# Side-chain replacements in a nanobody against a VapC toxin

The surface covered by this nanobody was a largely helical patch on a VapC family toxin, part of a type II toxin-antitoxin system from a Marinimicrobia bacterium. It combined hydrophobic side chains with several positively charged ones and a short loop. All structures and binding effects described here were computed, and none was measured.

Target sequence: MIVVDTNVIAYLMINGEFTDRAKKVFMKDPEWVAPVLWKYEFLNILATLVNTGRADLNDVIKHYEKTIKILSRIEKEPNYDNVLSLTKHHKISAYDAQFVSLAMEINIPLITQDNQLLENFPDLAKSMHQFIS

Starting nanobody: QVQLQESGGGLVQAGGSLRLSCAASERTDEIFSMGWFRQAPGREREFLAQIILISGDTYYAESVKDRTTISRDNAKNTVYLEMNNLNADDTGIYFCAAAGFGVRPMSLDMDYWGQGTQVTVSS

Predicted complex (target, then binder):
Amino acid sequence: MIVVDTNVIAYLMINGEFTDRAKKVFMKDPEWVAPVLWKYEFLNILATLVNTGRADLNDVIKHYEKTIKILSRIEKEPNYDNVLSLTKHHKISAYDAQFVSLAMEINIPLITQDNQLLENFPDLAKSMHQFIS
Amino acid sequence: QVQLQESGGGLVQAGGSLRLSCAASERTDEIFSMGWFRQAPGREREFLAQIILISGDTYYAESVKDRTTISRDNAKNTVYLEMNNLNADDTGIYFCAAAGFGVRPMSLDMDYWGQGTQVTVSS
């Protein structure tokens, strides 16, 4: 069981440069967990693809609807007291703190490509490359 | 419950090609991936190929990846297996399988299985 950040989900669900690494992460551990926030962040990723001309609006609408339905079972909520404590002590956003807090509470790795999280939580956070090596 | 129906099996000449299809029905919105497995006489079931339906991304067994293609038709909830340069070792029962999210890729732990279709490679 691993907590995955929204970018790792996006790399698996949207074919691109890091999809091969995300596939290897999924091969190593298919039991993914993320806060409910993941689907709102995923929606924003898709919106950016549309607004930058990288994806068609109708395809993105269908893709979003299918993705959130298939992945609804991965959703777990952190303790928000812990989230707020993390933002104070580590100067990270409440968005990032939800993923970190969830990984701490369950005592499992956080898989992320965010260099700030990797630097701030070296015993908890792993890059995709570090996790599959 | 998801139901899977394989078609396209039968007798094939050595050096020939095979095209199998698998149609999924009932609760197909629960399916994250579909794949193909085979079981030769007297051997264990083995993984061949798998596709993530939403992205089109694939996994292949190393032993067959150079002559095998899995593809999808999402409009028909159907996946296809194409395999070239067949030989006698390719004889066996070919199974379609499907899984929801959270099942390890390339694993025999798939959630749903078809009944299988016989493929026989003759010299």
């Amino acid at each position: 069981m691993i907590v995955v950040d929204t970018n790792v989900i996006a790399y698996l669900m949207i074919n691109g440069e890091f999809t091969d690494r995300a596939k290897k992460v999924f091969m190593k551990d298919p039991e993914w967990v993320a806060p409910v926030l993941w689907k709102y962040e995923f929606l924003n990723i898709l919106a950016t693809l549309v607004n930058t001309g990288r994806a068609d609006l109708n395809d993105v609408i269908k893709h979003y609807e299918k993705t959130i339905k298939i992945l609804s079972r991965i959703e777990k909520e952190p303790n928000y007291d812990n989230v707020l404590s993390l933002t104070k002590h580590h100067k990270i956003s409440a968005y990032d703190a939800q993923f970190v807090s969830l990984a701490m509470e369950i005592n499992i790795p956080l898989i992320t490509q965010d260099n700030q999280l990797l630097e701030n939580f070296p015993d908890l956070a792993k890059s995709m490359h570090q996790f599959i090596s | 419950q998801v139901q899977l129906q394989e078609s396209g099996g039968g007798l094939v000449q050595a050096g020939g090609s095979l095209r199998l299809s698998c149609a999924a029905s009932e609760r197909t919105d629960e399916i994250f991936s579909m794949g193909w497995f085979r079981q030769a006489p007297g051997r264990e079931r083995e993984f061949l190929a798998q596709i993530i339906l939403i992205s089109g991304d694939t996994y292949y067994a190393e032993s067959v990846k150079d002559r095998t293609t899995i593809s999808r038709d999402n409009a028909k909830n159907t996946v296809y297996l194409e395999m070239n340069n067949l030989n006698a070792d390719d004889t066996g029962i070919y199974f379609c399988a499907a899984a929801g999210f959270g099942v390890r890729p390339m694993s025999l732990d798939m959630d749903y299985w078809g009944q299988g279709t016989q493929v026989t490679v003759s010299s």

Numbering runs sequentially along each chain, without an antibody scheme. Initially, binder Phe32 in CDR1 and Phe101 in CDR3 met a hydrophobic patch around target Leu12 and Phe26. CDR2 reached from target Lys23 to Lys66, while binder Arg104 hydrogen-bonded to the backbone of target Met27 and Lys28. Every replacement was made in the binder, starting from the best design so far, called the working design.

## p.Tyr59Gly

The interaction made by the p.Tyr59Gly variant was predicted to lose strength against the working design. In CDR2, Tyr59 had rested on target Lys23 and Met27 and hydrogen-bonded to the Lys23 backbone. Glycine kept none of this, and binder Ile54 and Thr58 also lost contacts. A new salt bridge from binder Asp57 to Lys23 apparently could not compensate, and the replacement was dropped.

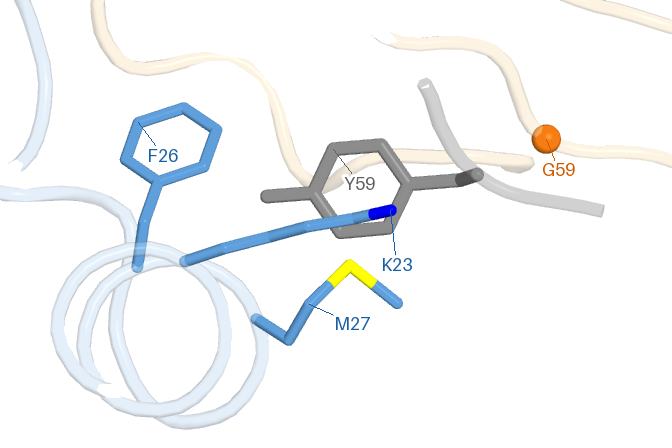
p.Tyr59Gly beside target Lys23, Phe26 and Met27, with the old side chain gray, the new one orange and target residues blue. In every panel, a dashed line is a polar contact in that particular model; a bond that most other predictions lack is treated as absent in the text.

## p.Phe32Trp

When p.Phe32Trp was introduced, predicted binding was greatly weakened. Binder Phe32 had nestled among target Leu12, Met13, Phe26 and Ile70, but the variant could not be placed reliably. The larger indole ring probably did not fit, and phenylalanine stayed.

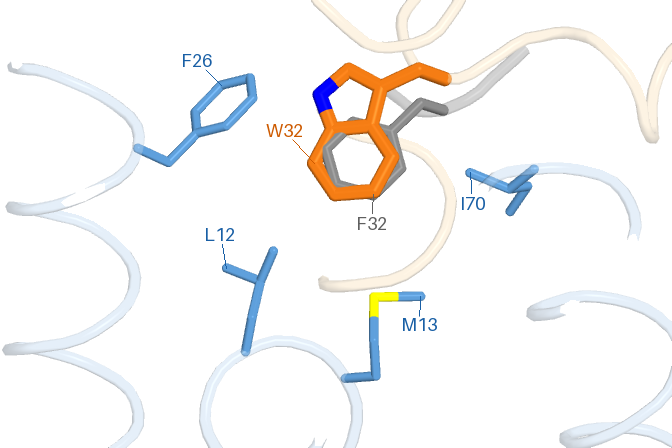
p.Phe32Trp with target Leu12, Met13, Phe26 and Ile70.

## p.Leu53Trp, p.Ile54Val and p.Thr58Glu

With p.Leu53Trp, p.Ile54Val and p.Thr58Glu in CDR2, predicted binding trailed that of the working design. Ile54 had lain against target Met13, His63, Lys66 and Thr67, whereas the shorter valine only grazed Lys66 and Ile70. Position 53 made no lasting contact either way, and binder residues 58 and 59 lost their hydrogen bonds to target Lys23. New salt bridges to target Lys23 and Arg73 seemingly did not offset the looser fit, and the set was dropped.

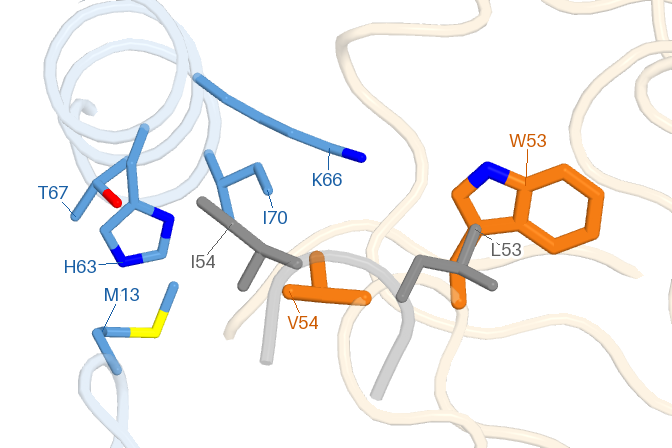
p.Ile54Val and p.Leu53Trp with target Met13, His63, Lys66, Thr67 and Ile70.

## p.Ile52Trp, p.Ile54Val and p.Tyr59Phe

The variant carrying p.Ile52Trp, p.Ile54Val and p.Tyr59Phe lost much of the working design's predicted strength and had no dependable binding mode. It added bulk where Ile52 had brushed target Leu12, shortened residue 54 and removed the Tyr59 hydroxyl. Any of these could have contributed, and none was kept.

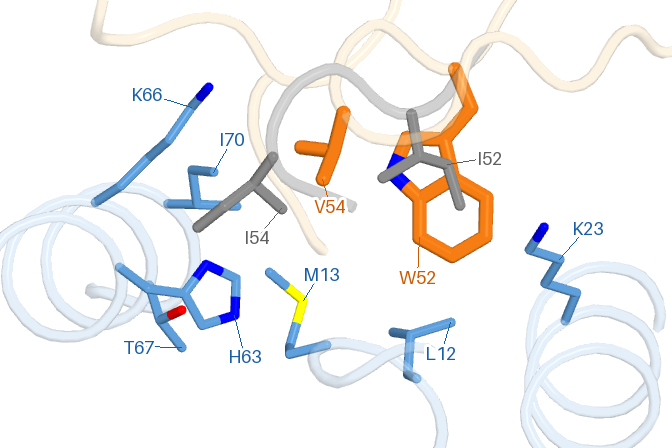
p.Ile54Val and p.Ile52Trp near target Leu12, Met13, Lys23, His63 and Lys66.

## p.Asp29Glu, p.Leu53Thr and p.Ile54Phe

Introducing p.Asp29Glu, p.Leu53Thr and p.Ile54Phe improved predicted binding. Phe54 shifted toward target Leu12 and Met13, a suitable setting for a nonpolar ring, and Thr53 lightly touched target Lys66. Binder Glu29 stayed against target Lys69 but lost the salt bridge. Binder Asp57 gained one with target Lys23, while Thr58 and Tyr59 lost their hydrogen bonds there. These mixed changes identified no single cause, and all three replacements entered the working design.

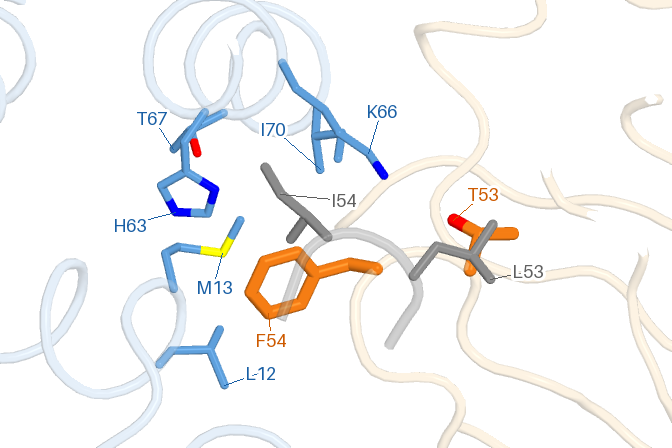
p.Ile54Phe and p.Leu53Thr with target Leu12, Met13, His63, Lys66 and Ile70.

## p.Ile52Met, p.Phe54Asp and p.Asp57Asn

Predicted binding with p.Ile52Met, p.Phe54Asp and p.Asp57Asn fell far behind that of the working design, and the placement became uncertain. Residue 52 had made no regular contact. Asp54 put a charge where a ring had met target Leu12 and Met13, and Asn57 removed the charge paired with target Lys23. Either could have been costly, and the set was discarded.

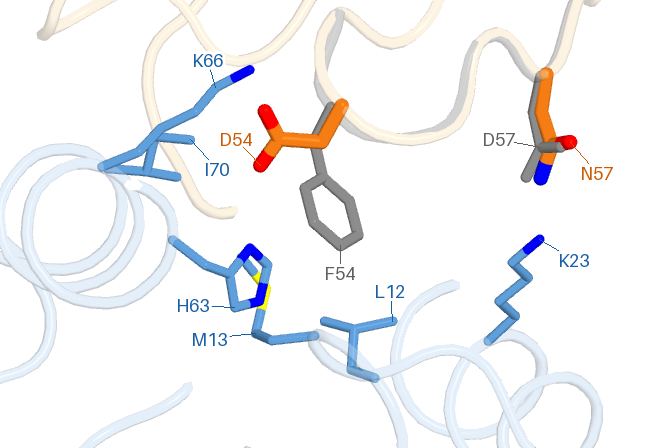
p.Phe54Asp and p.Asp57Asn overlaid on the earlier pose, near target Leu12, Met13, Lys23 and Lys66.

## p.Ser55Phe

The p.Ser55Phe variant gained predicted strength over the working design. This CDR2 serine had only skimmed target Lys23, while phenylalanine lay against both Lys23 and Leu12. Neighbouring binder Phe54 also gained contact with target Lys66 and Ile70. The new ring probably buried nonpolar surface, including the lysine's hydrocarbon stem, and it was carried forward.

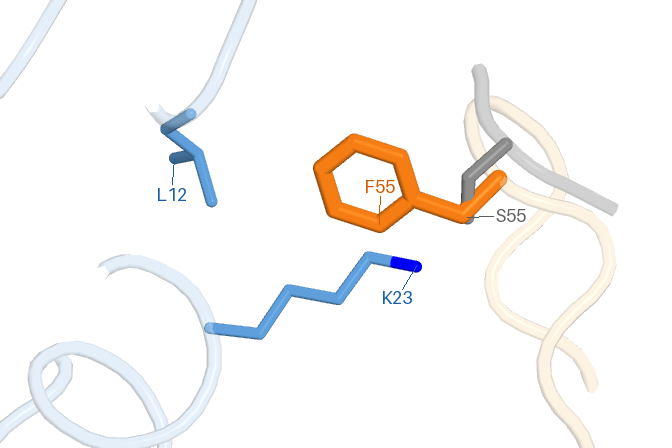
p.Ser55Phe with target Leu12 and Lys23.

## p.Phe32Met, p.Gly100Asp and p.Phe101Lys

When p.Phe32Met, p.Gly100Asp and p.Phe101Lys were introduced, predicted binding was severely weakened and no reliable complex emerged. Binder Phe101 had contacted target Leu12, Phe26, Trp32, Ile70, Leu71 and Ile74, a poor environment for a charged lysine. The loss of binder Phe32's ring and the new acid near target Arg73 could not be assessed separately. The set was dropped.

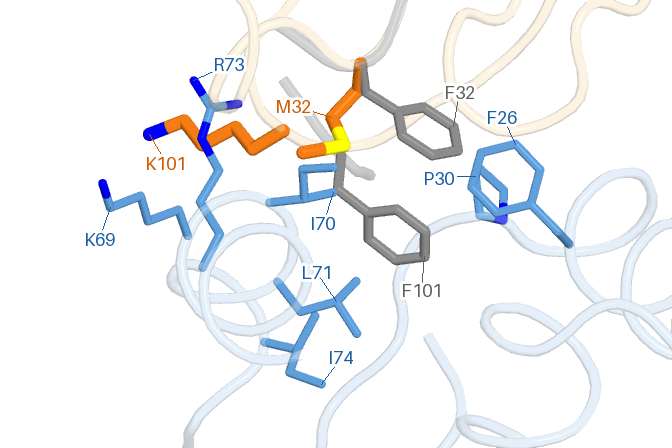
p.Phe101Lys and p.Phe32Met overlaid on the earlier pose, near target Phe26, Ile70, Leu71 and Ile74.

## p.Phe55Leu, p.Gly102Asn and p.Pro105Leu

With p.Phe55Leu, p.Gly102Asn and p.Pro105Leu, predicted binding lagged far behind, and the binder's position was unresolved. Besides removing the ring beside target Leu12 and Lys23, the set altered two CDR3 residues likely to shape the backbone. Gly102 had skirted target Phe26, Pro30 and Glu31, and Pro105 had rested on target Phe26 and Met27. The working design was retained.

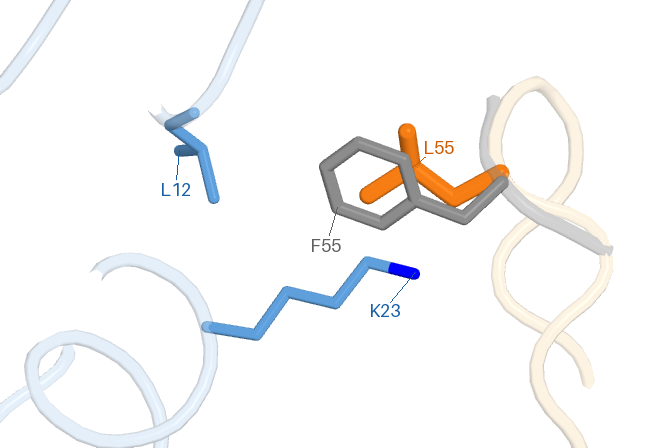
p.Phe55Leu overlaid on the earlier pose, with target Leu12 and Lys23.

## p.Glu29Tyr, p.Phe32Tyr and p.Phe101Leu

The variant with p.Glu29Tyr, p.Phe32Tyr and p.Phe101Leu lost a great deal of predicted strength and could not be positioned with confidence. It removed the acid beside target Lys69, added a hydroxyl to the ring facing target Phe26 and Ile70, and shrank residue 101. The hydrophobic patch may have needed a closer match, though the effects were inseparable. None was kept.

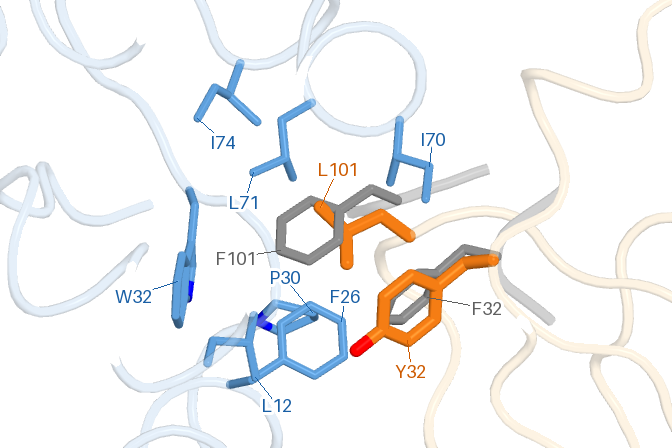
p.Phe101Leu and p.Phe32Tyr with target Leu12, Phe26, Trp32, Ile70 and Leu71.

## p.Glu29Asp, p.Gly100Arg and p.Met106Gly

Introducing p.Glu29Asp, p.Gly100Arg and p.Met106Gly improved predicted binding. Binder Asp29 restored the salt bridge to target Lys69. Where Gly100 had hardly reached target Arg73, arginine lay against it and hydrogen-bonded to target Ser72, despite the like charges. Residue 106 made no lasting contact before or after. The new polar contacts plausibly supplied the gain, and all three replacements joined the working design.

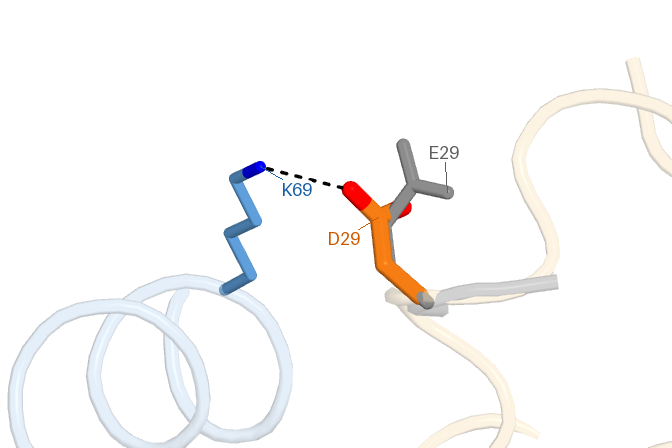
p.Glu29Asp with target Lys69.

## p.Ile31Leu, p.Phe55Val and p.Gly102Ile

Predicted binding with p.Ile31Leu, p.Phe55Val and p.Gly102Ile fell far short of the working design's, with no trustworthy placement. Binder Ile31 had only brushed target Ile70. Valine probably could not cover target Leu12 and Lys23 as Phe55 had, and Ile102 may have crowded the target loop around Pro30. The set was dropped.

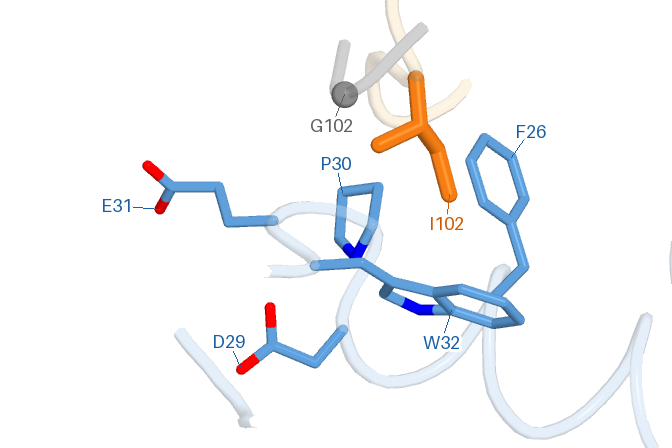
p.Gly102Ile overlaid on the earlier pose, near target Phe26, Pro30, Glu31 and Trp32.

## p.Gly102Ala

The p.Gly102Ala variant lost much predicted strength against the working design. Alanine made firmer contact with target Phe26, and binder Phe101 reached target Arg73. However, binder Asp29 lost target Lys69 entirely, and binder Arg100 lost its hydrogen bond to target Ser72. One methyl group apparently disturbed the fit well beyond its own site, which might also explain the results with larger residues here. Glycine stayed.

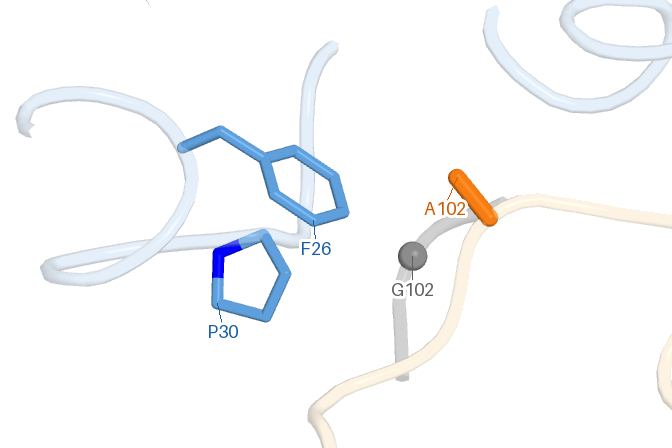
p.Gly102Ala with target Phe26 and Pro30.

## p.Phe54Ala, p.Gly102Tyr and p.Pro105Trp

When p.Phe54Ala, p.Gly102Tyr and p.Pro105Trp were introduced, predicted binding was sharply weakened and the modelled complex was unreliable. Alanine removed the ring that had met target Met13, His63, Lys66 and Ile70, while two large aromatics replaced compact residues near target Phe26. Losing Gly102 might have been enough by itself. The set was discarded.

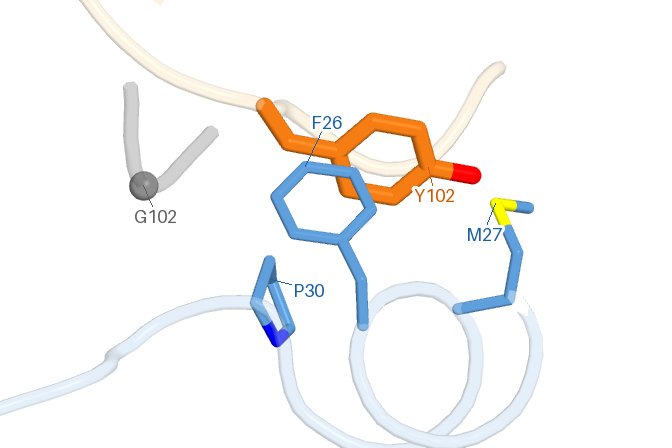
p.Gly102Tyr overlaid on the earlier pose, near target Phe26, Met27 and Pro30.

## p.Glu30Pro, p.Phe101Val and p.Pro105Tyr

With p.Glu30Pro, p.Phe101Val and p.Pro105Tyr, predicted binding trailed by a wide margin, and no convincing arrangement was found. Binder Glu30 had only grazed target Lys69, but proline could have distorted CDR1. Valine probably underfilled the Phe101 site, and tyrosine may not have fitted against target Phe26 and Met27. None was carried forward.

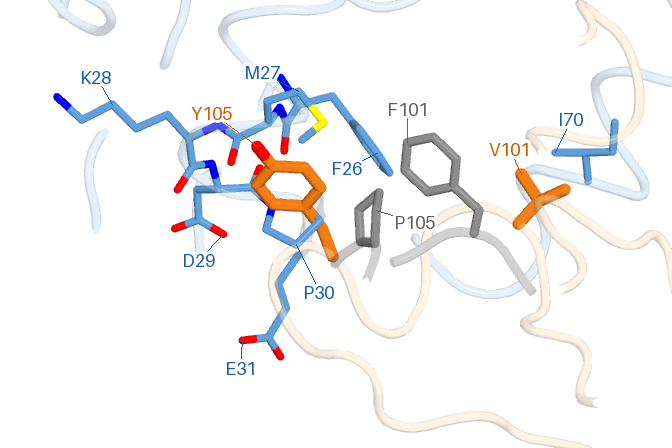
p.Phe101Val and p.Pro105Tyr overlaid on the earlier pose, near target Phe26, Met27, Pro30 and Ile70.

## p.Asp29Glu, p.Arg100Gly and p.Met110Tyr

The variant carrying p.Asp29Glu, p.Arg100Gly and p.Met110Tyr lost predicted strength. Binder Glu29 gave up the salt bridge to target Lys69, and Gly100 lost the bond to target Ser72 and most contact with Arg73. Residue 110 had no steady partner in either form. This supported the value of binder Asp29 and Arg100 together without separating them, and both stayed.

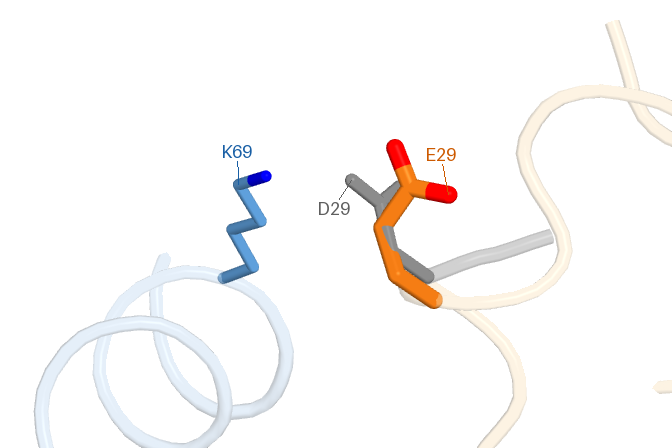
p.Asp29Glu with target Lys69.

## p.Phe54Ile

When p.Phe54Ile was introduced, predicted binding was left essentially unchanged. Isoleucine lost target His63 but kept Met13, Lys66 and Ile70. In this context a sizeable hydrophobic side chain seemed sufficient, with no need for a ring. The working design kept phenylalanine.

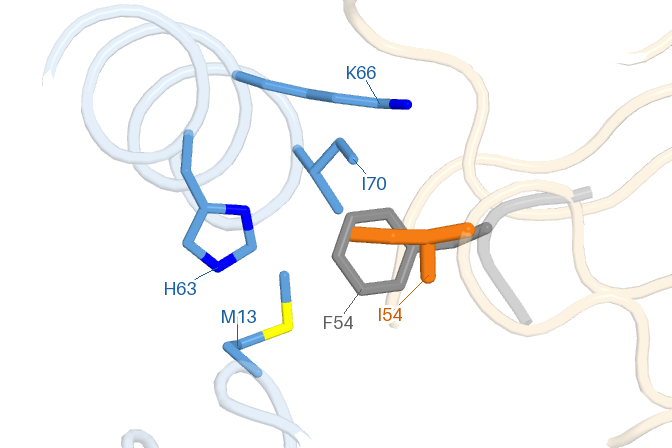
p.Phe54Ile with target Met13, His63, Lys66 and Ile70.

## p.Glu30Asp, p.Phe54Asp and p.Arg100Gly

Predicted binding with p.Glu30Asp, p.Phe54Asp and p.Arg100Gly trailed that of the working design. Asp54 traded the ring's nonpolar contacts for a salt bridge with target Lys66, Gly100 again lost the bond to target Ser72, and binder residue 30 remained marginal. The new bridge apparently did not cover the combined losses, and the set was dropped.

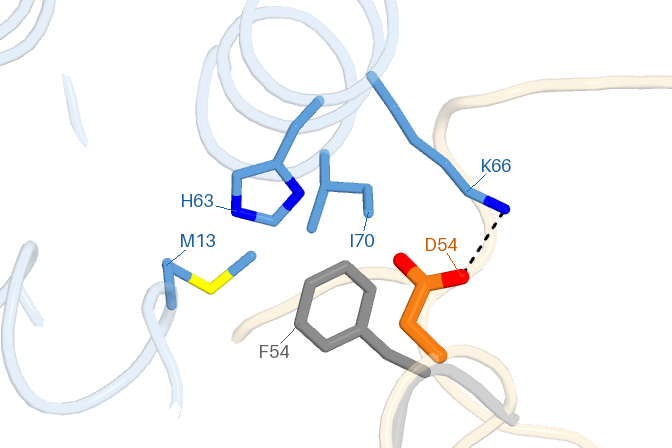
p.Phe54Asp with target Met13, His63, Lys66 and Ile70.

## What the predictions favored on this target

The best design overall was the one formed by p.Glu29Asp, p.Gly100Arg and p.Met106Gly. It had a confidently modelled interface and far better predicted binding than the start, from which it differed by p.Leu53Thr, p.Ile54Phe, p.Ser55Phe, p.Gly100Arg and p.Met106Gly.

Final nanobody: QVQLQESGGGLVQAGGSLRLSCAASERTDEIFSMGWFRQAPGREREFLAQIITFFGDTYYAESVKDRTTISRDNAKNTVYLEMNNLNADDTGIYFCAAARFGVRPGSLDMDYWGQGTQVTVSS

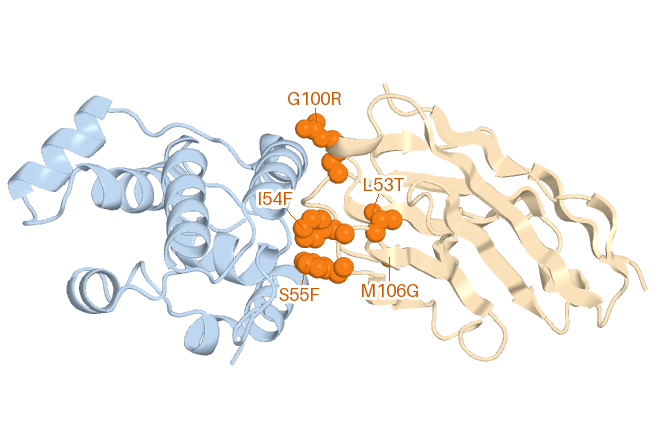
The final complex, with the target pale blue, the binder pale orange and side chains that differ from the start as orange spheres.

The predictions favored closely fitted hydrophobic contacts at the centre. Binder Phe32 and Phe101 covered the patch around target Phe26 and Ile70, with Pro105 on target Phe26 and Met27, although positions 101 and 105 were only changed in combinations. In CDR2, the preference was for phenylalanine or isoleucine at 54, phenylalanine at 55 against target Leu12 and Lys23, and tyrosine at 59 against target Met27.

Around that centre, the favored design paired binder Asp29, Asp57 and Asp111 with target Lys69, Lys23 and Arg73, respectively. Binder Arg100 hydrogen-bonded to target Ser72, and Arg104, which was never varied, to the backbone of target Met27 and Lys28.

The clearest things to avoid were enlarging binder Gly102, even to alanine, enlarging Phe32 to tryptophan and stripping Tyr59 to glycine. Combinations that put small or charged residues at 54, or non-aromatic ones at 55 or 101, were also disfavored, even when a new salt bridge appeared.